# Shaping a minibinder for cytochrome c

An arginine, positively charged and set in a loop beside several hydrophobic side chains, marks this site on cytochrome c from *Bradyrhizobium quebecense*. The binder is an 86-residue minibinder. All structures and outcomes here come from a computer model, with no binding measured.

Target sequence: MKAMPFAAVLVAMSVAATIPTSWAESLPAASNSERYVPQLANIMTAAQLQHLKLWSAGTARNWPLAAYELQQIKESLVEAALLYRGIPVSNITTLASTISVISEAIDRKDPDRFVKEFGELTKGCNSCHQSMDRAFIVLRTPAEQPFSNQAFQPKGKP

Starting binder: DADRREIRRLLRELLRAYRELEREEGEGDDDDEPVSPAEAAFRRQWFNILLRIQRRFPAEAAAFQKRIDKGSLSSADEISILLDLL

Folding the sequences together gives this model.
């Protein structure tokens, strides 16, 4: 790996070198103390589970859980784009737009809109896989909720 | 307006940073290899600027999306397209 002066990157950012609050709040836990960089496949495995849980929550009309899982998907995709050159940053900001649209459906508690926009999110996942020469990885709308060890019904308090 | 001028300035600084990164490291095509810390920092800045543009200039962001859908472009090409649109 070629050495690169960090000063060049810092100079590209203005006098306010402070990291924007939204950037810091959305950044996954840094691995600087342990030097851990997760494998891309592991990041995508987490995203796949979050995609499945998002569907399970939304179809059960558990809107807080759906919002939580959608945020987890966003964080996983951002992590992948920040760590791996093969993922163009613009591909992930495009998915961020799609995620914003499904977030609106969740906020409005609109189940028909949620189903439609979940389909668009799934198409976005597959589009990115095709652009990365991974067209053999195809996601679909889940056929069922497979988690026997989690309640997805809202108000499932003991 | 002041938001356009600030974002154009940031994009020009980002383009300079990208070219310096490219000179120091070359262009890697291994999509399974993690980027250097310097490239990760560049990508964070690029990501944040893109989100600001999407929020503040949605028409230009839509035009940008249509231009980049035509093929694989470098970050320098994408930044240049945004400079043309803003």
């Amino acid at each position: 790996m070629k050495a690169m002066p960090f000063a060049a990157v810092l100079v590209a950012m203005s006098v306010a070198a402070t990291i924007p609050t939204s950037w810091a709040e959305s950044l996954p836990a840094a691995s600087n103390s342990e030097r851990y960089v997760p494998q891309l496949a592991n990041i995508m495995t987490a995203a796949q589970l979050q995609h499945l849980k998002l569907w399970s929550a939304g179809t059960a009309r558990n809107w807080p859980l759906a919002a939580y899982e959608l945020q987890q998907i966003k964080e996983s995709l951002v992590e992948a784009a920040l760590l791996y050159r093969g993922i163009p940053v613009s591909n992930i900001t495009t998915l961020a737009s799609t995620i914003s649209v499904i977030s609106e459906a969740i906020d409005r508690k609109d189940p028909d809109r949620f189903v439609k926009e979940f389909g668009e999110l799934t198409k976005g996942c597959n589009s990115c896989h095709q652009s990365m020469d991974r067209a053999f990885i195809v996601l679909r709308t889940p056929a069922e909720q497979p988690f026997s060890n989690q309640a997805f019904q809202p108000k499932g308090k003991p | 307006d002041a938001d356009r001028r600030e974002i154009r300035r940031l994009l020009r600084e980002l383009l300079r940073a990208y070219r310096e990164l490219e000179r120091e490291e070359g262009e890697g095509d291994d999509d399974d290899e993690p980027v250097s810390p310097a490239e990760a920092a560049f990508r964070r800045q690029w990501f944040n600027i893109l989100l600001r543009i999407q929020r503040r200039f949605p028409a230009e962001a839509a035009a940008f999306q249509k231009r980049i859908d035509k093929g694989s472009l470098s970050s320098a090409d994408e930044i240049s397209i945004l400079l043309d649109l803003l």

That arginine is target R85. Binder helix 2 lies across target residues from V78 to T93, with a binder loop and helices 3 and 4 adding contacts. Each variant is compared with the working design, the best so far, from which it is made. Residues belong to the binder unless identified as the target's.

## Helix 2 and its neighbors

Problem: Q45, on helix 2, has no stable contact with the target. What does Q45R do?

Solution: Predicted affinity holds level, and the mutation is dropped. Arginine finds no lasting partner either.

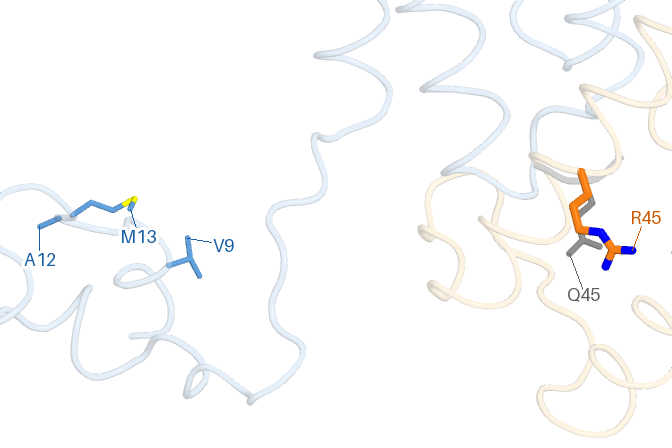
Q45R near target V9, A12 and M13, with the old side chain gray, the new one orange and target residues blue. Here and below, any dashes link polar atoms that lie close in one sampled model; some don't hold up in repeat predictions, and the text doesn't count them.

Problem: E24, on helix 1, has no regular partner. E39 forms a salt bridge with target R85, while R43 hydrogen-bonds to the backbone of target A81, Y84 and I87 and rests against target L82 and V89. How do E24R, E39I and R43L fare together?

Solution: Predicted affinity falls sharply, and the variant is discarded. No reliable bound arrangement emerges. Isoleucine and leucine cannot make those polar links, a likely cause, though no mutation is tested alone.

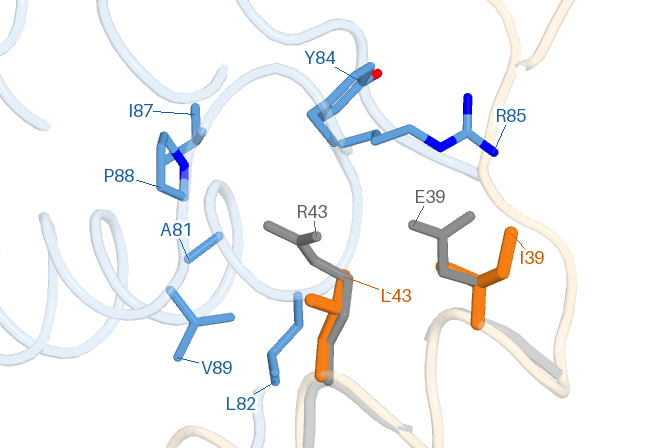
R43L and E39I, overlaid on the earlier pose, with target A81, Y84, R85 and I87.

Problem: Loop residue D32 grazes target Y84, F47 lies against target V78, V89 and T93, and Q65 on helix 3 hydrogen-bonds to target T94. What follows from D32E, F47L and Q65K?

Solution: Predicted affinity rises, and this becomes the working design. The binder shifts: E32 forms a salt bridge with target R134, L47 meets target V78, V89 and I92, and K65 hydrogen-bonds to target T93, T94 and the S90 backbone. Longer polar reach and a smaller hydrophobic group may both help, but their shares cannot be separated.

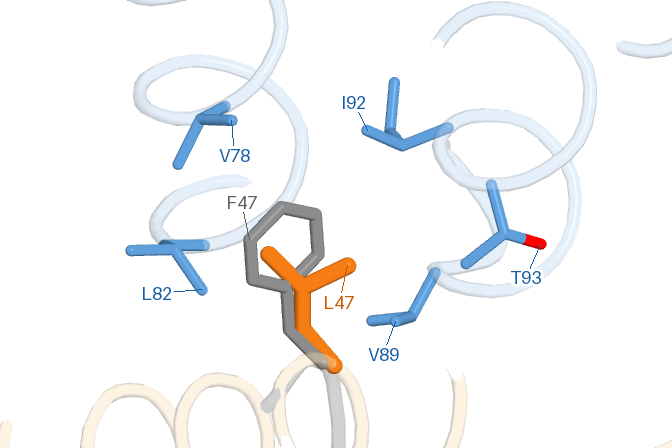
F47L with target V78, L82, V89, I92 and T93.

Problem: In the loop, P34 rests on target V37 and Y84, while V35 pairs its backbone with target L83 and lies along target L83 to R85. R43 holds the target's backbone. What comes of P34Y, V35Q and R43W?

Solution: A steep fall in predicted affinity rules the variant out. The binder cannot be placed with confidence. Tryptophan cannot reproduce arginine's hydrogen-bond network, and the other mutations may disturb the loop's fit.

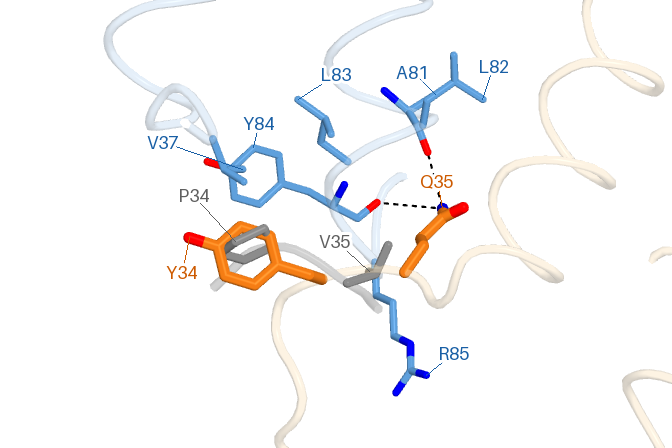
V35Q and P34Y with target V37, L83, Y84 and R85.

Problem: Loop residue E27 brushes target R85, and A40 on helix 2 only just reaches target L82. What is the effect of E27L with A40S?

Solution: Predicted affinity rises, and both mutations are kept. L27 settles against target R85, S40 hydrogen-bonds to the backbone of target L82, and the G28 backbone gains a hydrogen bond to target R85. Serine adds a hydroxyl with little bulk, while leucine may suit arginine's hydrocarbon stem. Either could contribute.

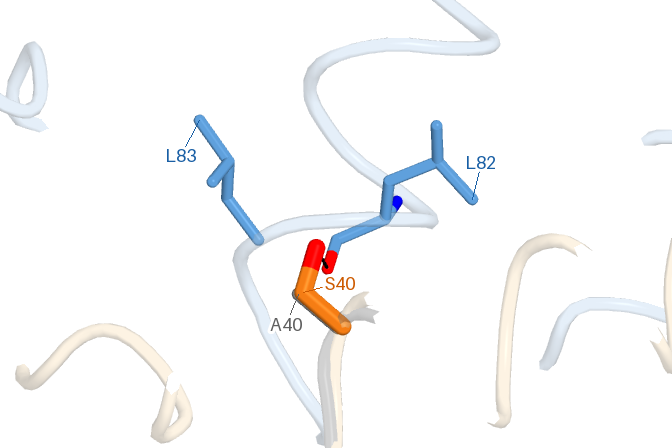
A40S with target L82 and L83.

## Helix 3 and the binder loop

Problem: D69, on helix 3, makes no persistent target contact. Does D69A matter?

Solution: Predicted affinity is essentially unchanged, so D69 stays. Alanine does not engage the target either.

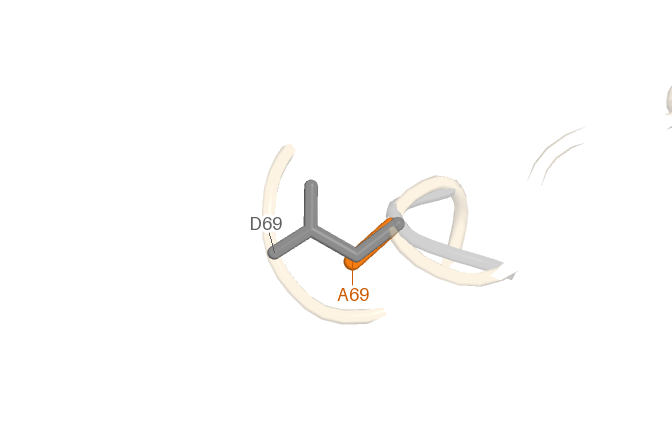
D69A, with the old binder overlaid on the new pose and no target residue near enough to draw.

Problem: D31 sits against target G86. What happens with D31V?

Solution: Predicted affinity hardly moves, and the working design stands. Valine keeps that contact, and R43 gains one with target R85. The charge at position 31 appears dispensable.

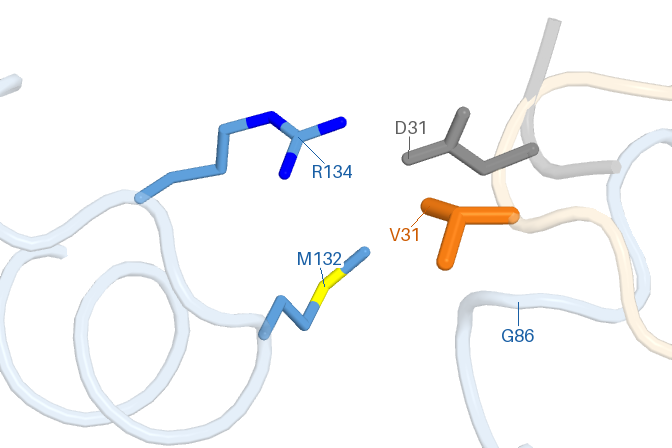
D31V with target G86, M132 and R134.

Problem: G28 hydrogen-bonds through its backbone to target R85. How does G28Y fare?

Solution: With predicted affinity about the same, glycine remains. Tyrosine makes the same bond, presumably because it needs only the main chain.

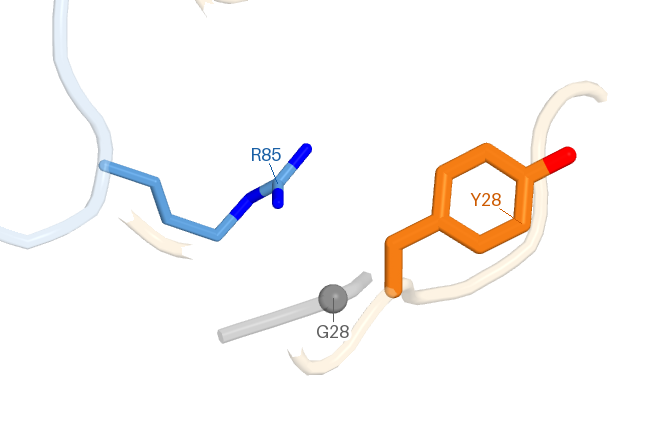
G28Y with target R85.

Problem: L27 leans on target R85, V35 pairs with the backbone of target L83, and K65 now rests against target T94. What do L27I, V35Y and K65E do?

Solution: Predicted affinity falls a long way, and none is kept. The model gives no trustworthy complex. Tyrosine may crowd the backbone pairing, or the charge reversal at 65 may be unfavorable; the cause is unresolved.

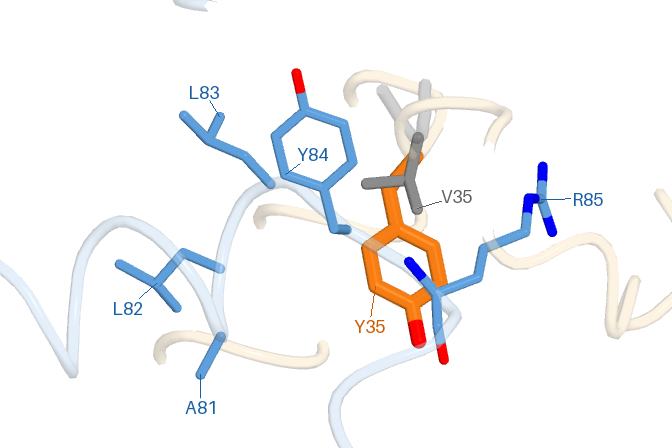
V35Y with target L83, Y84 and R85.

Problem: G28 still offers its backbone to target R85. What about the branched side chain of G28V?

Solution: No real change in predicted affinity follows, and G28 stays. The bond survives, as with tyrosine, suggesting a tolerant position.

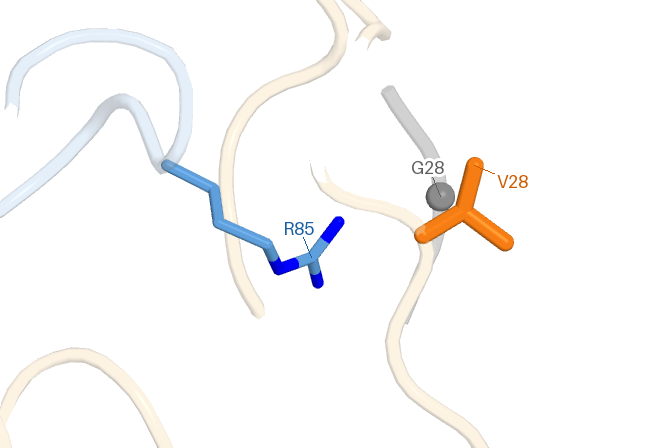
G28V with target R85.

## Along the target from L82 to T93

Problem: L27 contacts target R85, and S40 bonds to the backbone of target L82. What results from L27D and S40A?

Solution: Predicted affinity falls, so L27 and S40 remain. D27 only skims target R85, and A40, lacking the hydroxyl, scarcely reaches target L82 and L83. The lost packing, the lost hydrogen bond or both probably account for it.

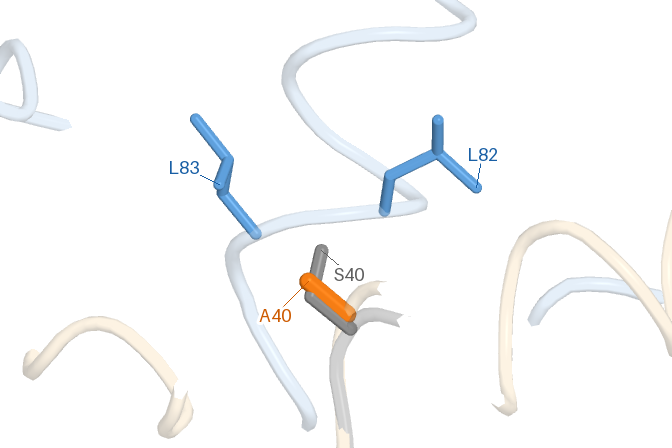
S40A with target L82 and L83.

Problem: W46, on helix 2, lies against target V89. How does W46I compare?

Solution: Tryptophan stays, because predicted affinity falls. Isoleucine still touches target V89, so the contacts alone do not explain the loss. The broad ring may cover more surface.

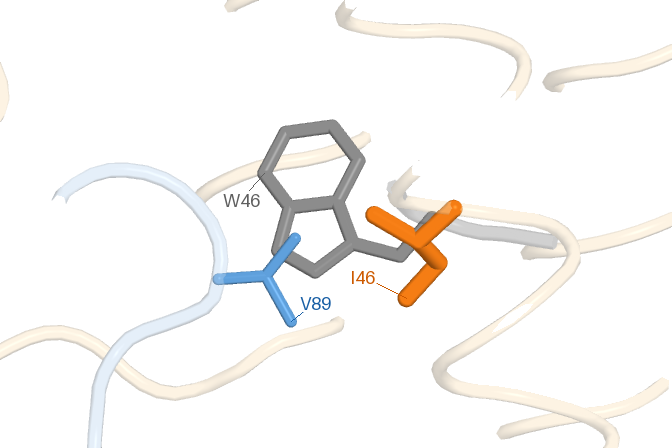
W46I with target V89.

Problem: Loop residue E33 lightly touches target L83 and Y84. Q54, on helix 2, rests on target T93 and bonds to its backbone. What do E33M and Q54T change?

Solution: Predicted affinity stays level, and neither is adopted. M33 remains marginal, while T54 loses the bond and just grazes target T93 and S97. That bond may matter little, unless the mutations offset each other.

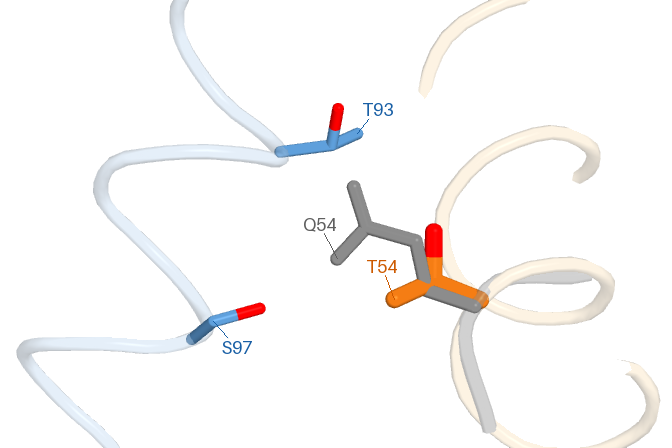
Q54T with target T93 and S97, the old binder overlaid on the new pose.

Problem: L27 lies on target R85, which D29 brushes, and F64 on helix 3 skims target S90. What is the result of L27V, D29M and F64Y?

Solution: Predicted affinity is much as before, and the working design stands. M29 and Y64 stay peripheral, and V27 has no stable contact. R43 trades packing on target V89 for target R85, and E78 on helix 4 loses its hydrogen bond to target S90. Tolerating the lost L27 contact hints that position 40 mattered more in the earlier paired mutations, without proving it.

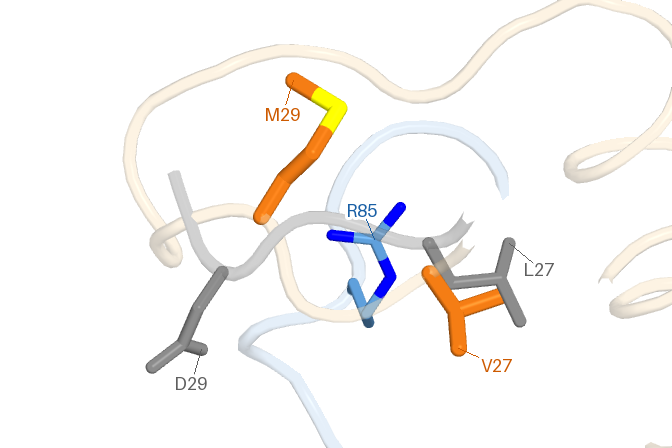
D29M and L27V with target R85, the old binder overlaid on the new pose.

Problem: E33 grazes target L83 and Y84, and E39 forms its salt bridge with target R85. How do E33D and E39R fare?

Solution: Predicted affinity falls, and both are rejected. D33 keeps the faint contacts, but R39 has no stable partner, and the G28 bond to target R85 disappears. Replacing an attractive charge with a repulsive one is the likeliest reason, although E39R is not tested alone.

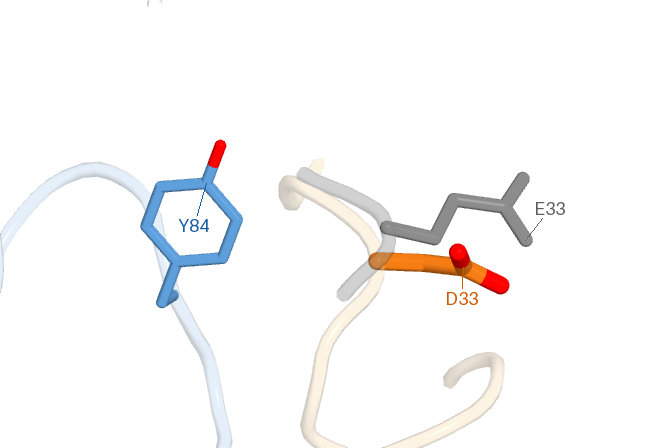
E33D with target Y84.

Problem: L50, on helix 2, sits against target V89, S90 and T93. What does L50Q do?

Solution: Predicted affinity rises, and the mutation joins the working design. Q50 still lies against target S90 and T93 and now hydrogen-bonds to both. An amide probably suits these hydroxyl-bearing neighbors better than leucine's hydrocarbon does.

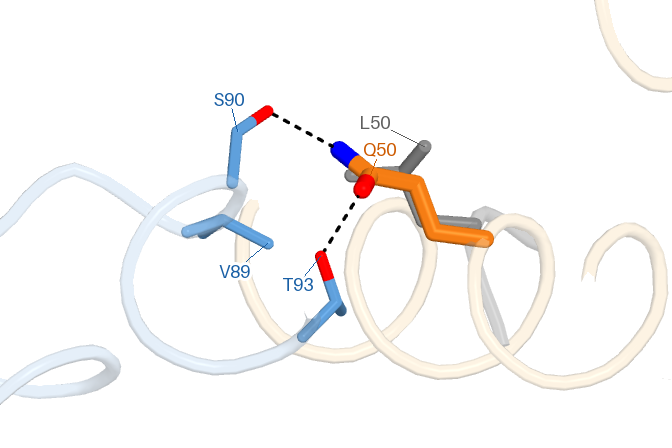
L50Q with target V89, S90 and T93.

## The whole interface

The best design carries E27L, D32E, A40S, F47L, L50Q and Q65K. Its predicted affinity is far above that of the start, and its interface is modelled with confidence.

Final binder: DADRREIRRLLRELLRAYRELEREEGLGDDDEEPVSPAESAFRRQWLNIQLRIQRRFPAEAAAFKKRIDKGSLSSADEISILLDLL

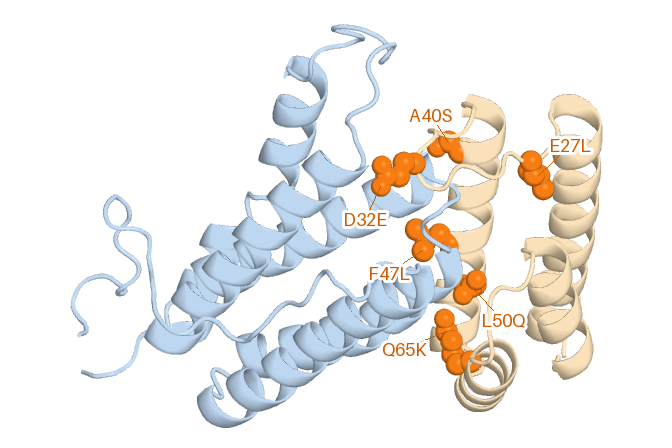
The final complex, with the target pale blue, the binder pale orange and side chains that differ from the start as orange spheres.

Around the target's R85 loop, the predictions favor polar partners: R43 and a small hydroxyl at 40 for the target's backbone, and an acid at 39 for target R85. P34 and V35 fit alongside, and E32 reaches target R134. Over target V78 and V89 they favor hydrophobic cover from L47 and the large ring of W46. At target S90, T93 and T94 they favor long hydrogen-bonding side chains, Q50 and K65. Of these preferences, only W46 and Q50 rest on single mutations.

The predictions argue against shrinking W46 to isoleucine and, from combined mutations, against hydrophobic replacements for R43, removing the acid at 39 or the hydroxyl at 40, larger residues at 34 and 35, and an acid at 27 or 65. The mutations tried at 28, 31, 45 and 69 make little predicted difference.